Tuning a nanobody against a Synechococcus transglycosylase domain

The target is a transglycosylase SLT domain-containing protein from an unclassified Synechococcus, possibly just one domain of it.

Target sequence: MLTAIRQVWPAAHHESAIRLARLESGLSPTARGCAGACLGLFQIHYSANRQLMAAMGIHTPDQLLDPVVNSTVAYRLFRESGWSPWGGQP

Starting nanobody: QVQLQESGGGLVQAGGSLRLSCAASGSIFSIYFMDWDRQAPGKQRELVATIYANGSTRYADSVKGRFTISRDNAKNTVYLQMNSLKPEDTAVYYCNALILTRGGISRTYWGQGTQVTVSS

Folding the sequences together gives this model.
């Protein structure tokens, strides 16, 4: 679980990313929130991110339960929008 | 089991061109995307260009119109054509990818980097 974050995120952001994943999912790669619409470590909303999902070849929401995939999607969202996809948290 | 190997770096004069290659080899089922990143001395690593599984591309603003990412799917190889090079493009360029292995595990992989130096 922490390996998926450390492998993907730069060292400068490890503490913040881990803190966010704890807040979002309790570091659970199989967590489901938002009535099932938010998935995995970073609680990625599949249908809200349909363009990125299609671009990556992610065709089912359950692919976001893979911790490395989820962590990578989260980092890409962070690169584009900072922490705003998570309401400004960690 | 999966390796990324960059090539094509070197020394070039400002205004010149280089083409970088990144070959992915090993037990690959599919590739979600491949990126070029760069890191100049004393600077943070910067995402330069991405090519996604569906062929769509994204570029950093600093390289738009000068750099082109492309892919040969038969060879699992990605290219970065760098035109109109500037001294500020000087960096180590890294290939990286998110890859689904044939064992069903998704992992990130990074190449070792290739130096690009643009002299004024």
């Amino acid at each position: 679980m922490l390996t998926a974050i450390r492998q993907v995120w730069p060292a400068a952001h490890h503490e913040s990313a881990i803190r966010l994943a704890r807040l979002e999912s309790g570091l659970s790669p199989t967590a489901r929130g938002c009535a099932g619409a938010c998935l995995g470590l970073f609680q990625i909303h599949y249908s809200a991110n349909r363009q990125l999902m299609a671009a990556m070849g992610i065709h089912t929401p359950d692919q976001l339960l893979d911790p490395v995939v989820n962590s990578t999607v989260a980092y890409r969202l962070f690169r584009e929008s900072g922490w705003s996809p998570w309401g400004g948290q960690p | 089991q999966v390796q990324l190997q960059e090539s094509g770096g070197g020394l070039v004069q400002a205004g010149g061109s280089l083409r970088l290659s990144c070959a992915a080899s090993g037990s690959i089922f599919s590739i979600y995307f491949m990126d070029w990143d760069r890191q100049a001395p004393g600077k943070q690593r910067e995402l330069v260009a991405t090519i996604y599984a569906n062929g769509s591309t994204r570029y950093a603003d600093s390289v738009k119109g000068r750099f082109t990412i492309s892919r040969d799917n038969a060879k699992n190889t990605v290219y970065l054509q760098m035109n109109s090079l500037k001294p500020e493009d000087t960096a180590v360029y890294y290939c990286n990818a998110l890859i689904l292995t044939r064992g069903g595990i998704s992992r990130t992989y990074w190449g070792q980097g290739t130096q690009v130096t643009v002299s004024s």

Residues are numbered sequentially along each chain, not by an antibody scheme. Every structure and binding change here is a computed prediction, not a measurement.

The starting nanobody engages a largely helical surface with all three CDR loops. Its Tyr32, Phe33, Tyr52 and Leu98 cover a hydrophobic patch around the target's Met56, Val69 and Thr72, while its Ala53 and Asn54 hydrogen-bond backbone to backbone with target Ala55. Salt bridges run from the binder's Asp35 and Arg58 to the target's Arg76 and Glu80, respectively. Each trial edits the best design so far, called the parent.

1. The first trial pairs p.Tyr32Phe with p.Leu98Ile. Tyr32 rests on the target's Met56, Ile58 and Val69, and Leu98 on its Val69 and Thr72. The variant's predicted affinity comes out far behind the parent's. No reliable bound structure emerges, so it is unclear whether the missing hydroxyl, the shifted branch point or both are responsible.

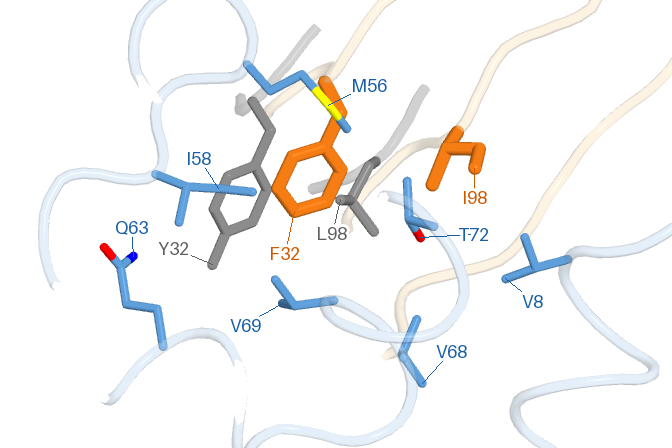
The p.Tyr32Phe and p.Leu98Ile edits near target Met56, Val69 and Thr72, with old side chains gray, new ones orange and target residues blue. Throughout, dashed lines are the polar contacts of just the one model drawn; the text counts only contacts that most of the models share.

2. Next come p.Phe33Met and p.Ser106Asn. Phe33 lies against target Met56, Thr72 and Arg76, and Ser106 hydrogen-bonds to target Asp66. Under these edits, predicted affinity goes up, and both are kept. Met33 preserves the ring's contacts, while Asn106 retains the hydrogen bond and adds packing on target Asp66 and Val69. That extra packing may outweigh the loss of a hydrogen bond from binder Tyr52 to target Arg76, though neither edit is tested alone.

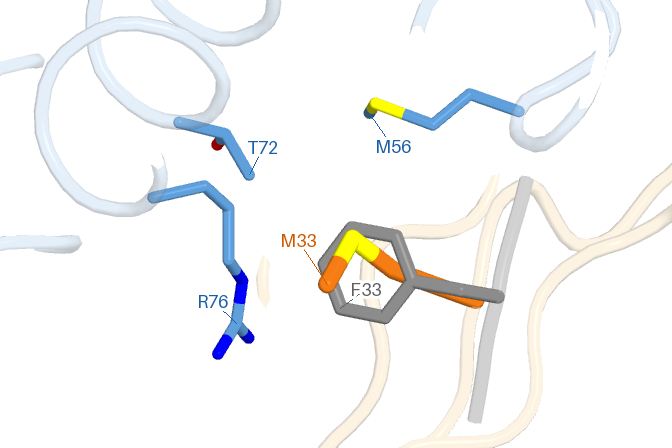
The p.Phe33Met edit beside target Met56, Thr72 and Arg76.

3. The edit p.Asn54Ile changes a residue that touches target Ala55 and bonds to its backbone. This binder is predicted to bind more weakly than the parent. Ile54 makes the same contacts, so they don't explain the drop. A branched hydrophobic residue may simply suit this part of CDR2 poorly.

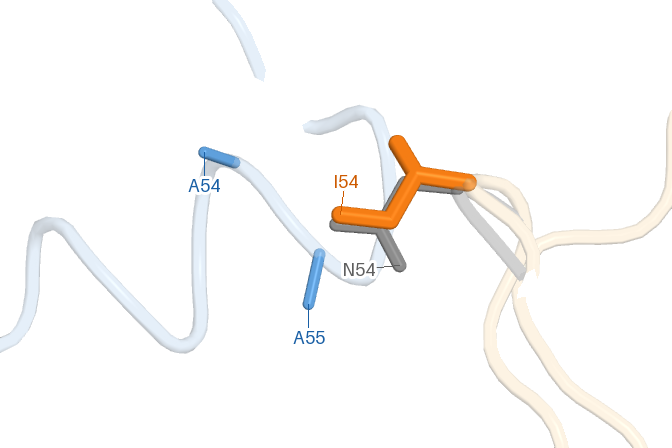
The p.Asn54Ile edit beside target Ala54 and Ala55.

4. With p.Ala53Lys, a long, charged side chain replaces a small one that leans on target Met56, in a residue whose backbone bonds to target Ala55. The change seems to do next to nothing for predicted binding, and the parent stays. Lys53 keeps both interactions, perhaps because its flexible chain can reach toward solvent. Elsewhere, binder Thr108 loses a hydrogen bond to target Gln7.

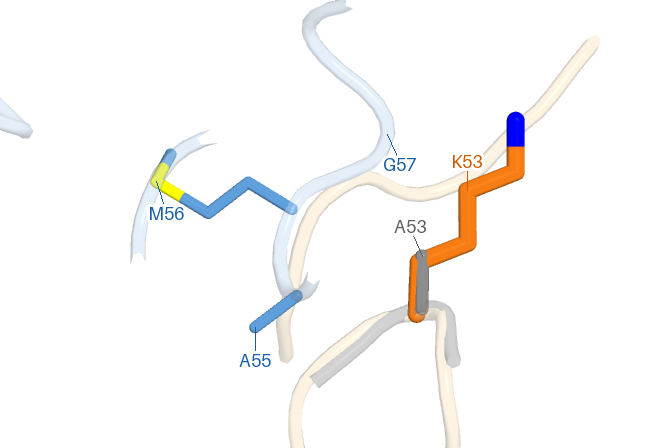
The p.Ala53Lys edit beside target Ala55, Met56 and Gly57.

5. This trial combines p.Tyr32Trp, p.Ala53Leu and p.Thr108Leu. Tyr32 and Ala53 both touch target Met56, while Thr108 packs against target Gln7 and bonds to it through backbone and side chain. Set against the parent, modelled affinity falls far behind, with no dependable docking arrangement. Crowding around target Met56 is plausible, but no single edit can be blamed.

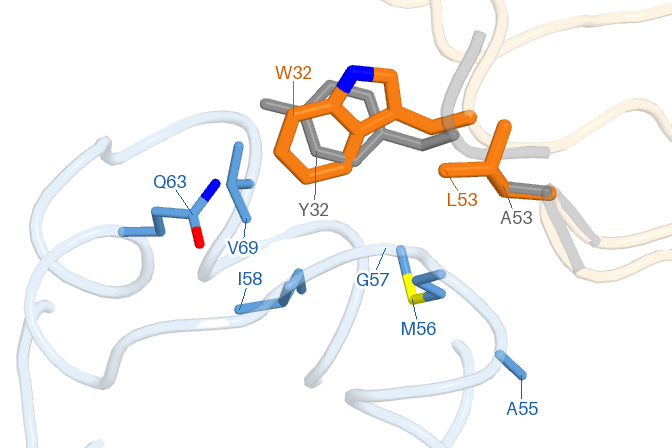
The p.Tyr32Trp and p.Ala53Leu edits near target Ala55, Met56, Ile58 and Val69.

6. Now p.Thr108Leu is tried alone, removing the hydroxyl that bonds to target Gln7. Predicted affinity rises, and this becomes the parent. Leu108 keeps the backbone bond and packs on both Gln7 and Val8 of the target, suggesting that hydrophobic coverage is worth more here than the side-chain bond. The previous failure therefore probably involves the edits at 32 or 53.

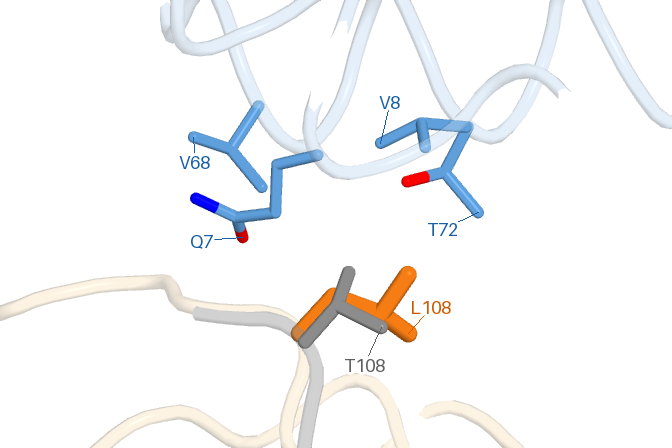
The p.Thr108Leu edit beside target Gln7, Val8, Val68 and Thr72.

7. The edits p.Thr50Ile and p.Arg107His alter two light contacts: Thr50 grazes target Arg76, and Arg107 brushes target Gln7 and Val68. Weaker binding than the parent's is predicted. Ile50 only skims target Arg76 and Arg79, while His107 packs on and bonds to target Gln7. Other polar links appear, but binder Arg45 loses its bond to target Val8's backbone, and binder Leu98 slips off target Val69. Those losses may outweigh the gains.

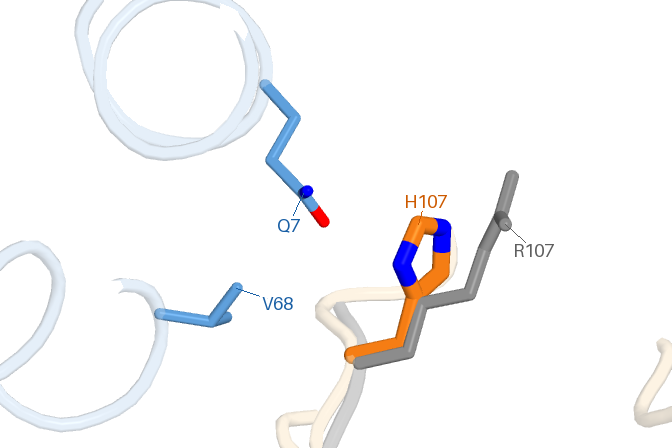
The p.Arg107His edit beside target Gln7 and Val68.

8. In p.Arg58Trp, the arginine paired with target Glu80 becomes an aromatic residue. The change seems to hurt computed affinity. Trp58 settles against target Arg79, but that packing apparently cannot replace the salt bridge.

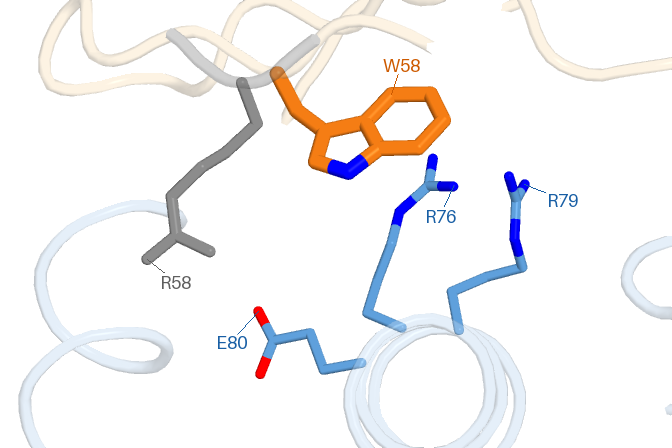
The p.Arg58Trp edit beside target Arg76, Arg79 and Glu80.

9. Here p.Asn54Asp accompanies p.Leu100Gln. Asn54 sits against target Ala55, while Leu100 has no lasting target contact. Predicted affinity comes out about even, so the parent is unchanged. Asp54, similar in shape to asparagine, preserves the packing and backbone bond, and Gln100 also stays clear of the target.

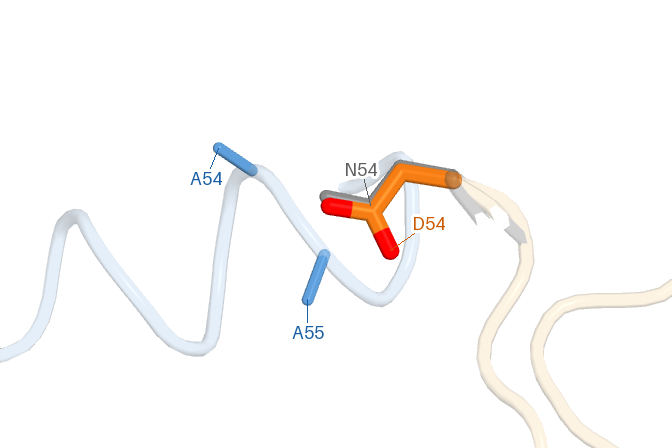
The p.Asn54Asp edit beside target Ala54 and Ala55.

10. The next trial brings together p.Tyr52Phe, p.Ala53Gly and p.Leu98Phe. Tyr52 covers target Leu52, Ala55 and Met56, Ala53 meets the latter two, and Leu98 rests on target Val69 and Thr72. Modelled affinity drops sharply, and the nanobody has no convincing placement. A looser CDR2 or an oversized ring at 98 could be responsible, but the effects cannot be separated.

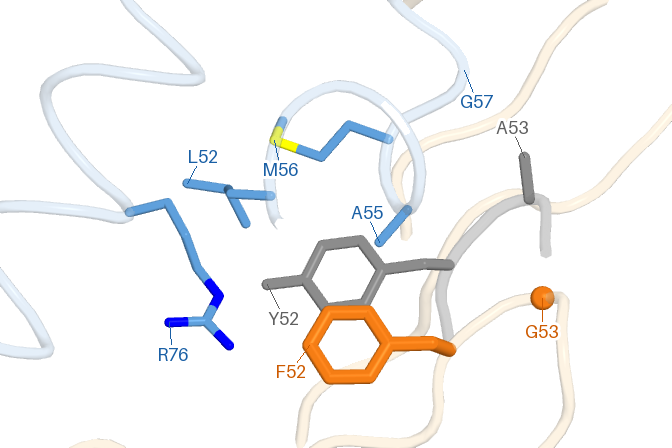
The p.Tyr52Phe and p.Ala53Gly edits near target Leu52, Ala55, Met56 and Arg76.

11. The pair p.Asn54Asp and p.Leu100Gln returns, joined by p.Thr101Leu. Of the old residues, only Asn54 steadily touches the target, at Ala55. This binder is expected to bind more strongly than the parent, and all three edits carry forward. Comparison with trial 9 points to Leu101, although it makes no lasting contact itself. It may reshape CDR3, since binder Leu98 now reaches target Val68 and binder Trp110 bonds to target Gln7's backbone.

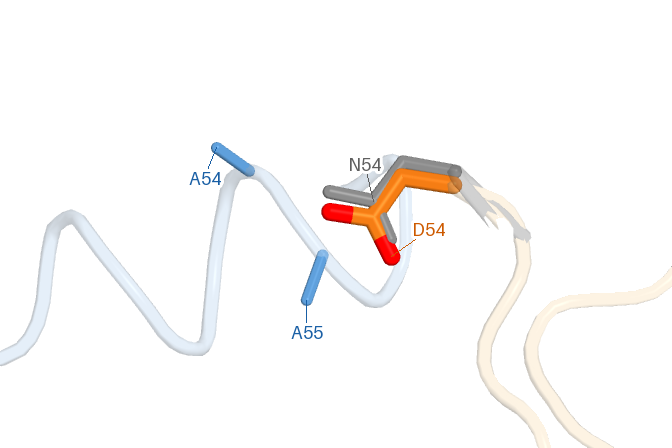
The p.Asn54Asp edit, with target Ala54 and Ala55 alongside.

12. The edit p.Asn106Asp puts a charge on the residue that bonds to target Asp66 and packs against it and target Val69. The change appears to hurt predicted binding badly. Asp106 still touches target Val69, but the hydrogen bond is gone and two negative charges sit close together. Repulsion is the likely cause, since neutral serine and asparagine both bond here.

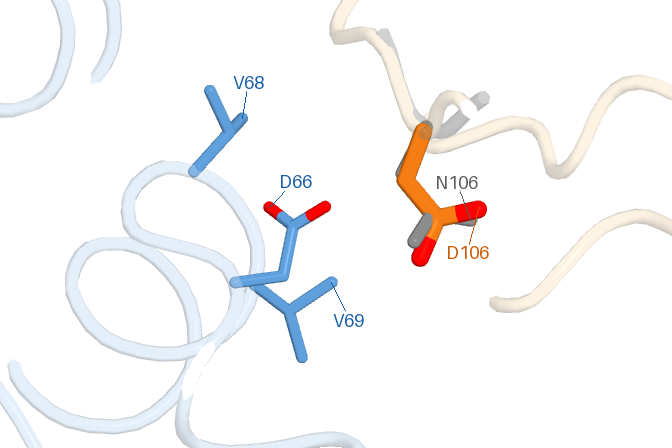
The p.Asn106Asp edit beside target Asp66, Val68 and Val69.

13. With p.Phe29Ser, CDR1 loses a ring that has no persistent target contact. Computed affinity is roughly level with the parent's, and the edit is not kept. Ser29 makes no steady contact either, which probably explains the indifference, although binder Gln44 gains a bond to target Ala12's backbone.

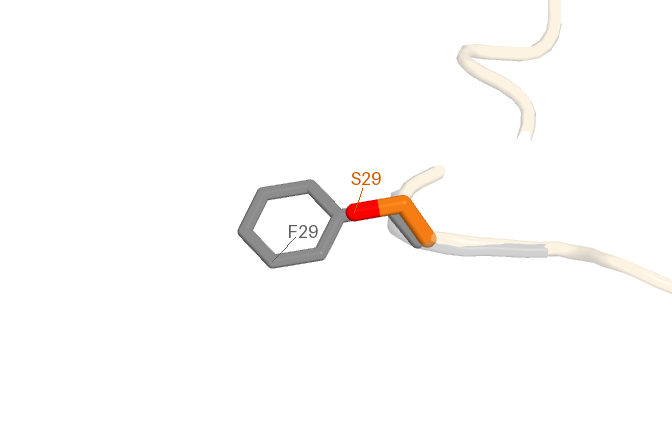
The p.Phe29Ser edit, with no target residue near enough to draw.

14. This trial applies p.Asp35Gly, p.Arg102Glu and p.Gly103Ser. Asp35 forms a salt bridge with target Arg76, while the other two have no regular partners. Predicted affinity goes up, making this the parent. None of the new residues holds a target contact, but binder Thr50 now bonds to target Arg76, binder Leu47 packs on target Arg79, and binder Gln44 bonds to target Ala12's backbone. This resettling may more than repay the lost bridge, though no edit can be credited individually.

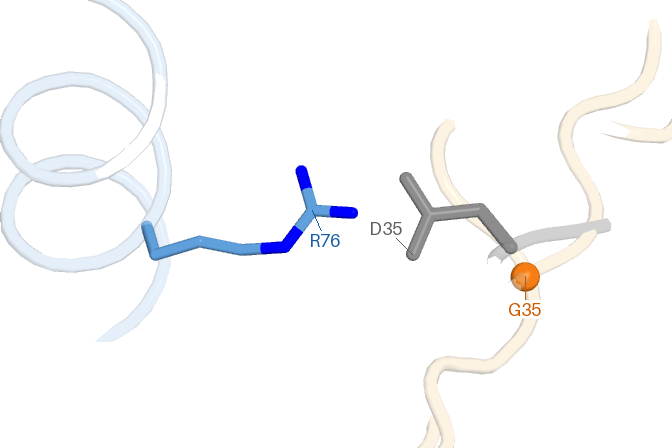
The p.Asp35Gly edit beside target Arg76.

15. Next are p.Tyr52Val, p.Arg58Tyr and p.Leu98His. Tyr52 lies on target Leu52, Ala55 and Met56, Arg58 pairs with target Glu80, and Leu98 spans target Val68, Val69 and Thr72. This binder is predicted to bind far more weakly, with no trustworthy complex to inspect. Losing a packing ring, removing the bridging charge and putting a polar ring near valines could each contribute.

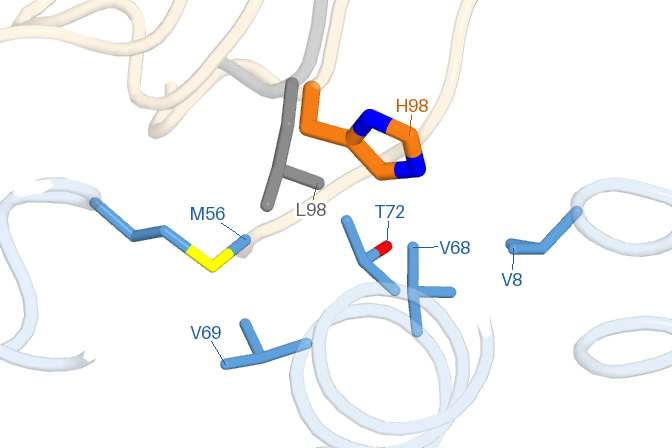
The p.Leu98His edit near target Val68, Val69 and Thr72.

16. The edit p.Ala53Val enlarges the residue that touches target Met56 and bonds to target Ala55's backbone. It seems to hurt modelled affinity. Val53 keeps those contacts, but binder Thr50 loses its bond to target Arg76, and binder Leu98 lifts off target Val68 and Val69. Since lysine is tolerated, branching near the backbone is a likelier problem than size.

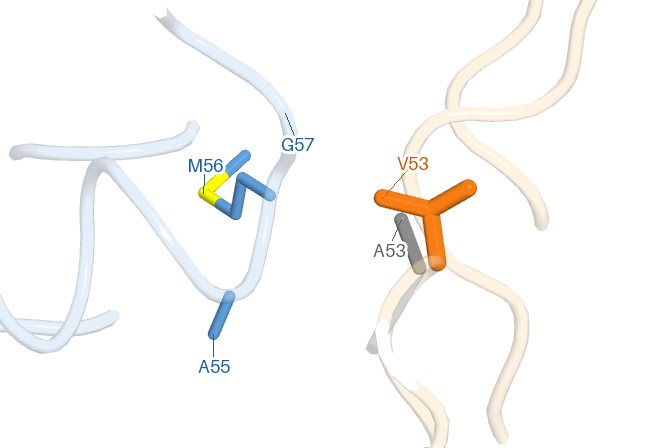
The p.Ala53Val edit beside target Ala55, Met56 and Gly57.

The best design comes from trial 14 and also carries the edits from trials 2, 6 and 11. Its interface is confidently modelled, and its predicted binding is far better than the starting design's.

Final nanobody: QVQLQESGGGLVQAGGSLRLSCAASGSIFSIYMMGWDRQAPGKQRELVATIYADGSTRYADSVKGRFTISRDNAKNTVYLQMNSLKPEDTAVYYCNALIQLESGINRLYWGQGTQVTVSS

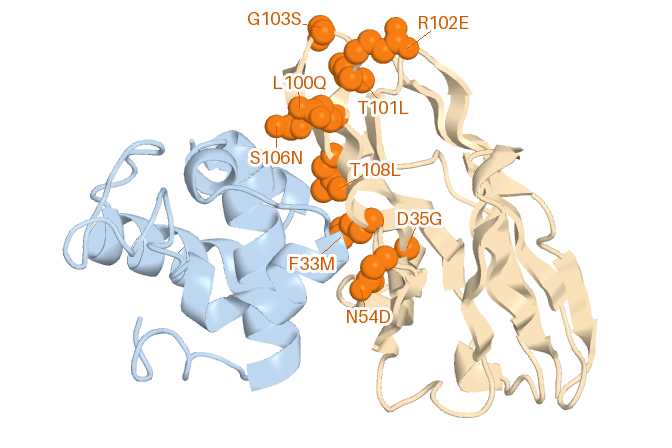
The final complex, with the target pale blue, the binder pale orange and side chains that differ from the start as orange spheres.

For this target, the predictions favor a hydrophobic center: binder Tyr32 and Tyr52 on target Met56, with Met33 and Leu98 on target Thr72 and its surroundings. Every variant altering binder position 32, 52 or 98 fares much worse, though always with other edits present. Against target Ala55, they favor alanine at binder position 53 and asparagine or aspartate at 54, avoiding valine and isoleucine, respectively.

Around that center, the predictions favor binder Arg58 opposite target Glu80, neutral Asn106 at target Asp66, and hydrophobic Leu108 over target Gln7 and Val8. Binder Thr50 bonds to target Arg76, Leu101 seems to help indirectly, and framework residues Gln44, Arg45, Leu47 and Trp110 extend the interface. The clearest things to avoid are a negative charge at binder position 106 and trading away the salt bridge at 58.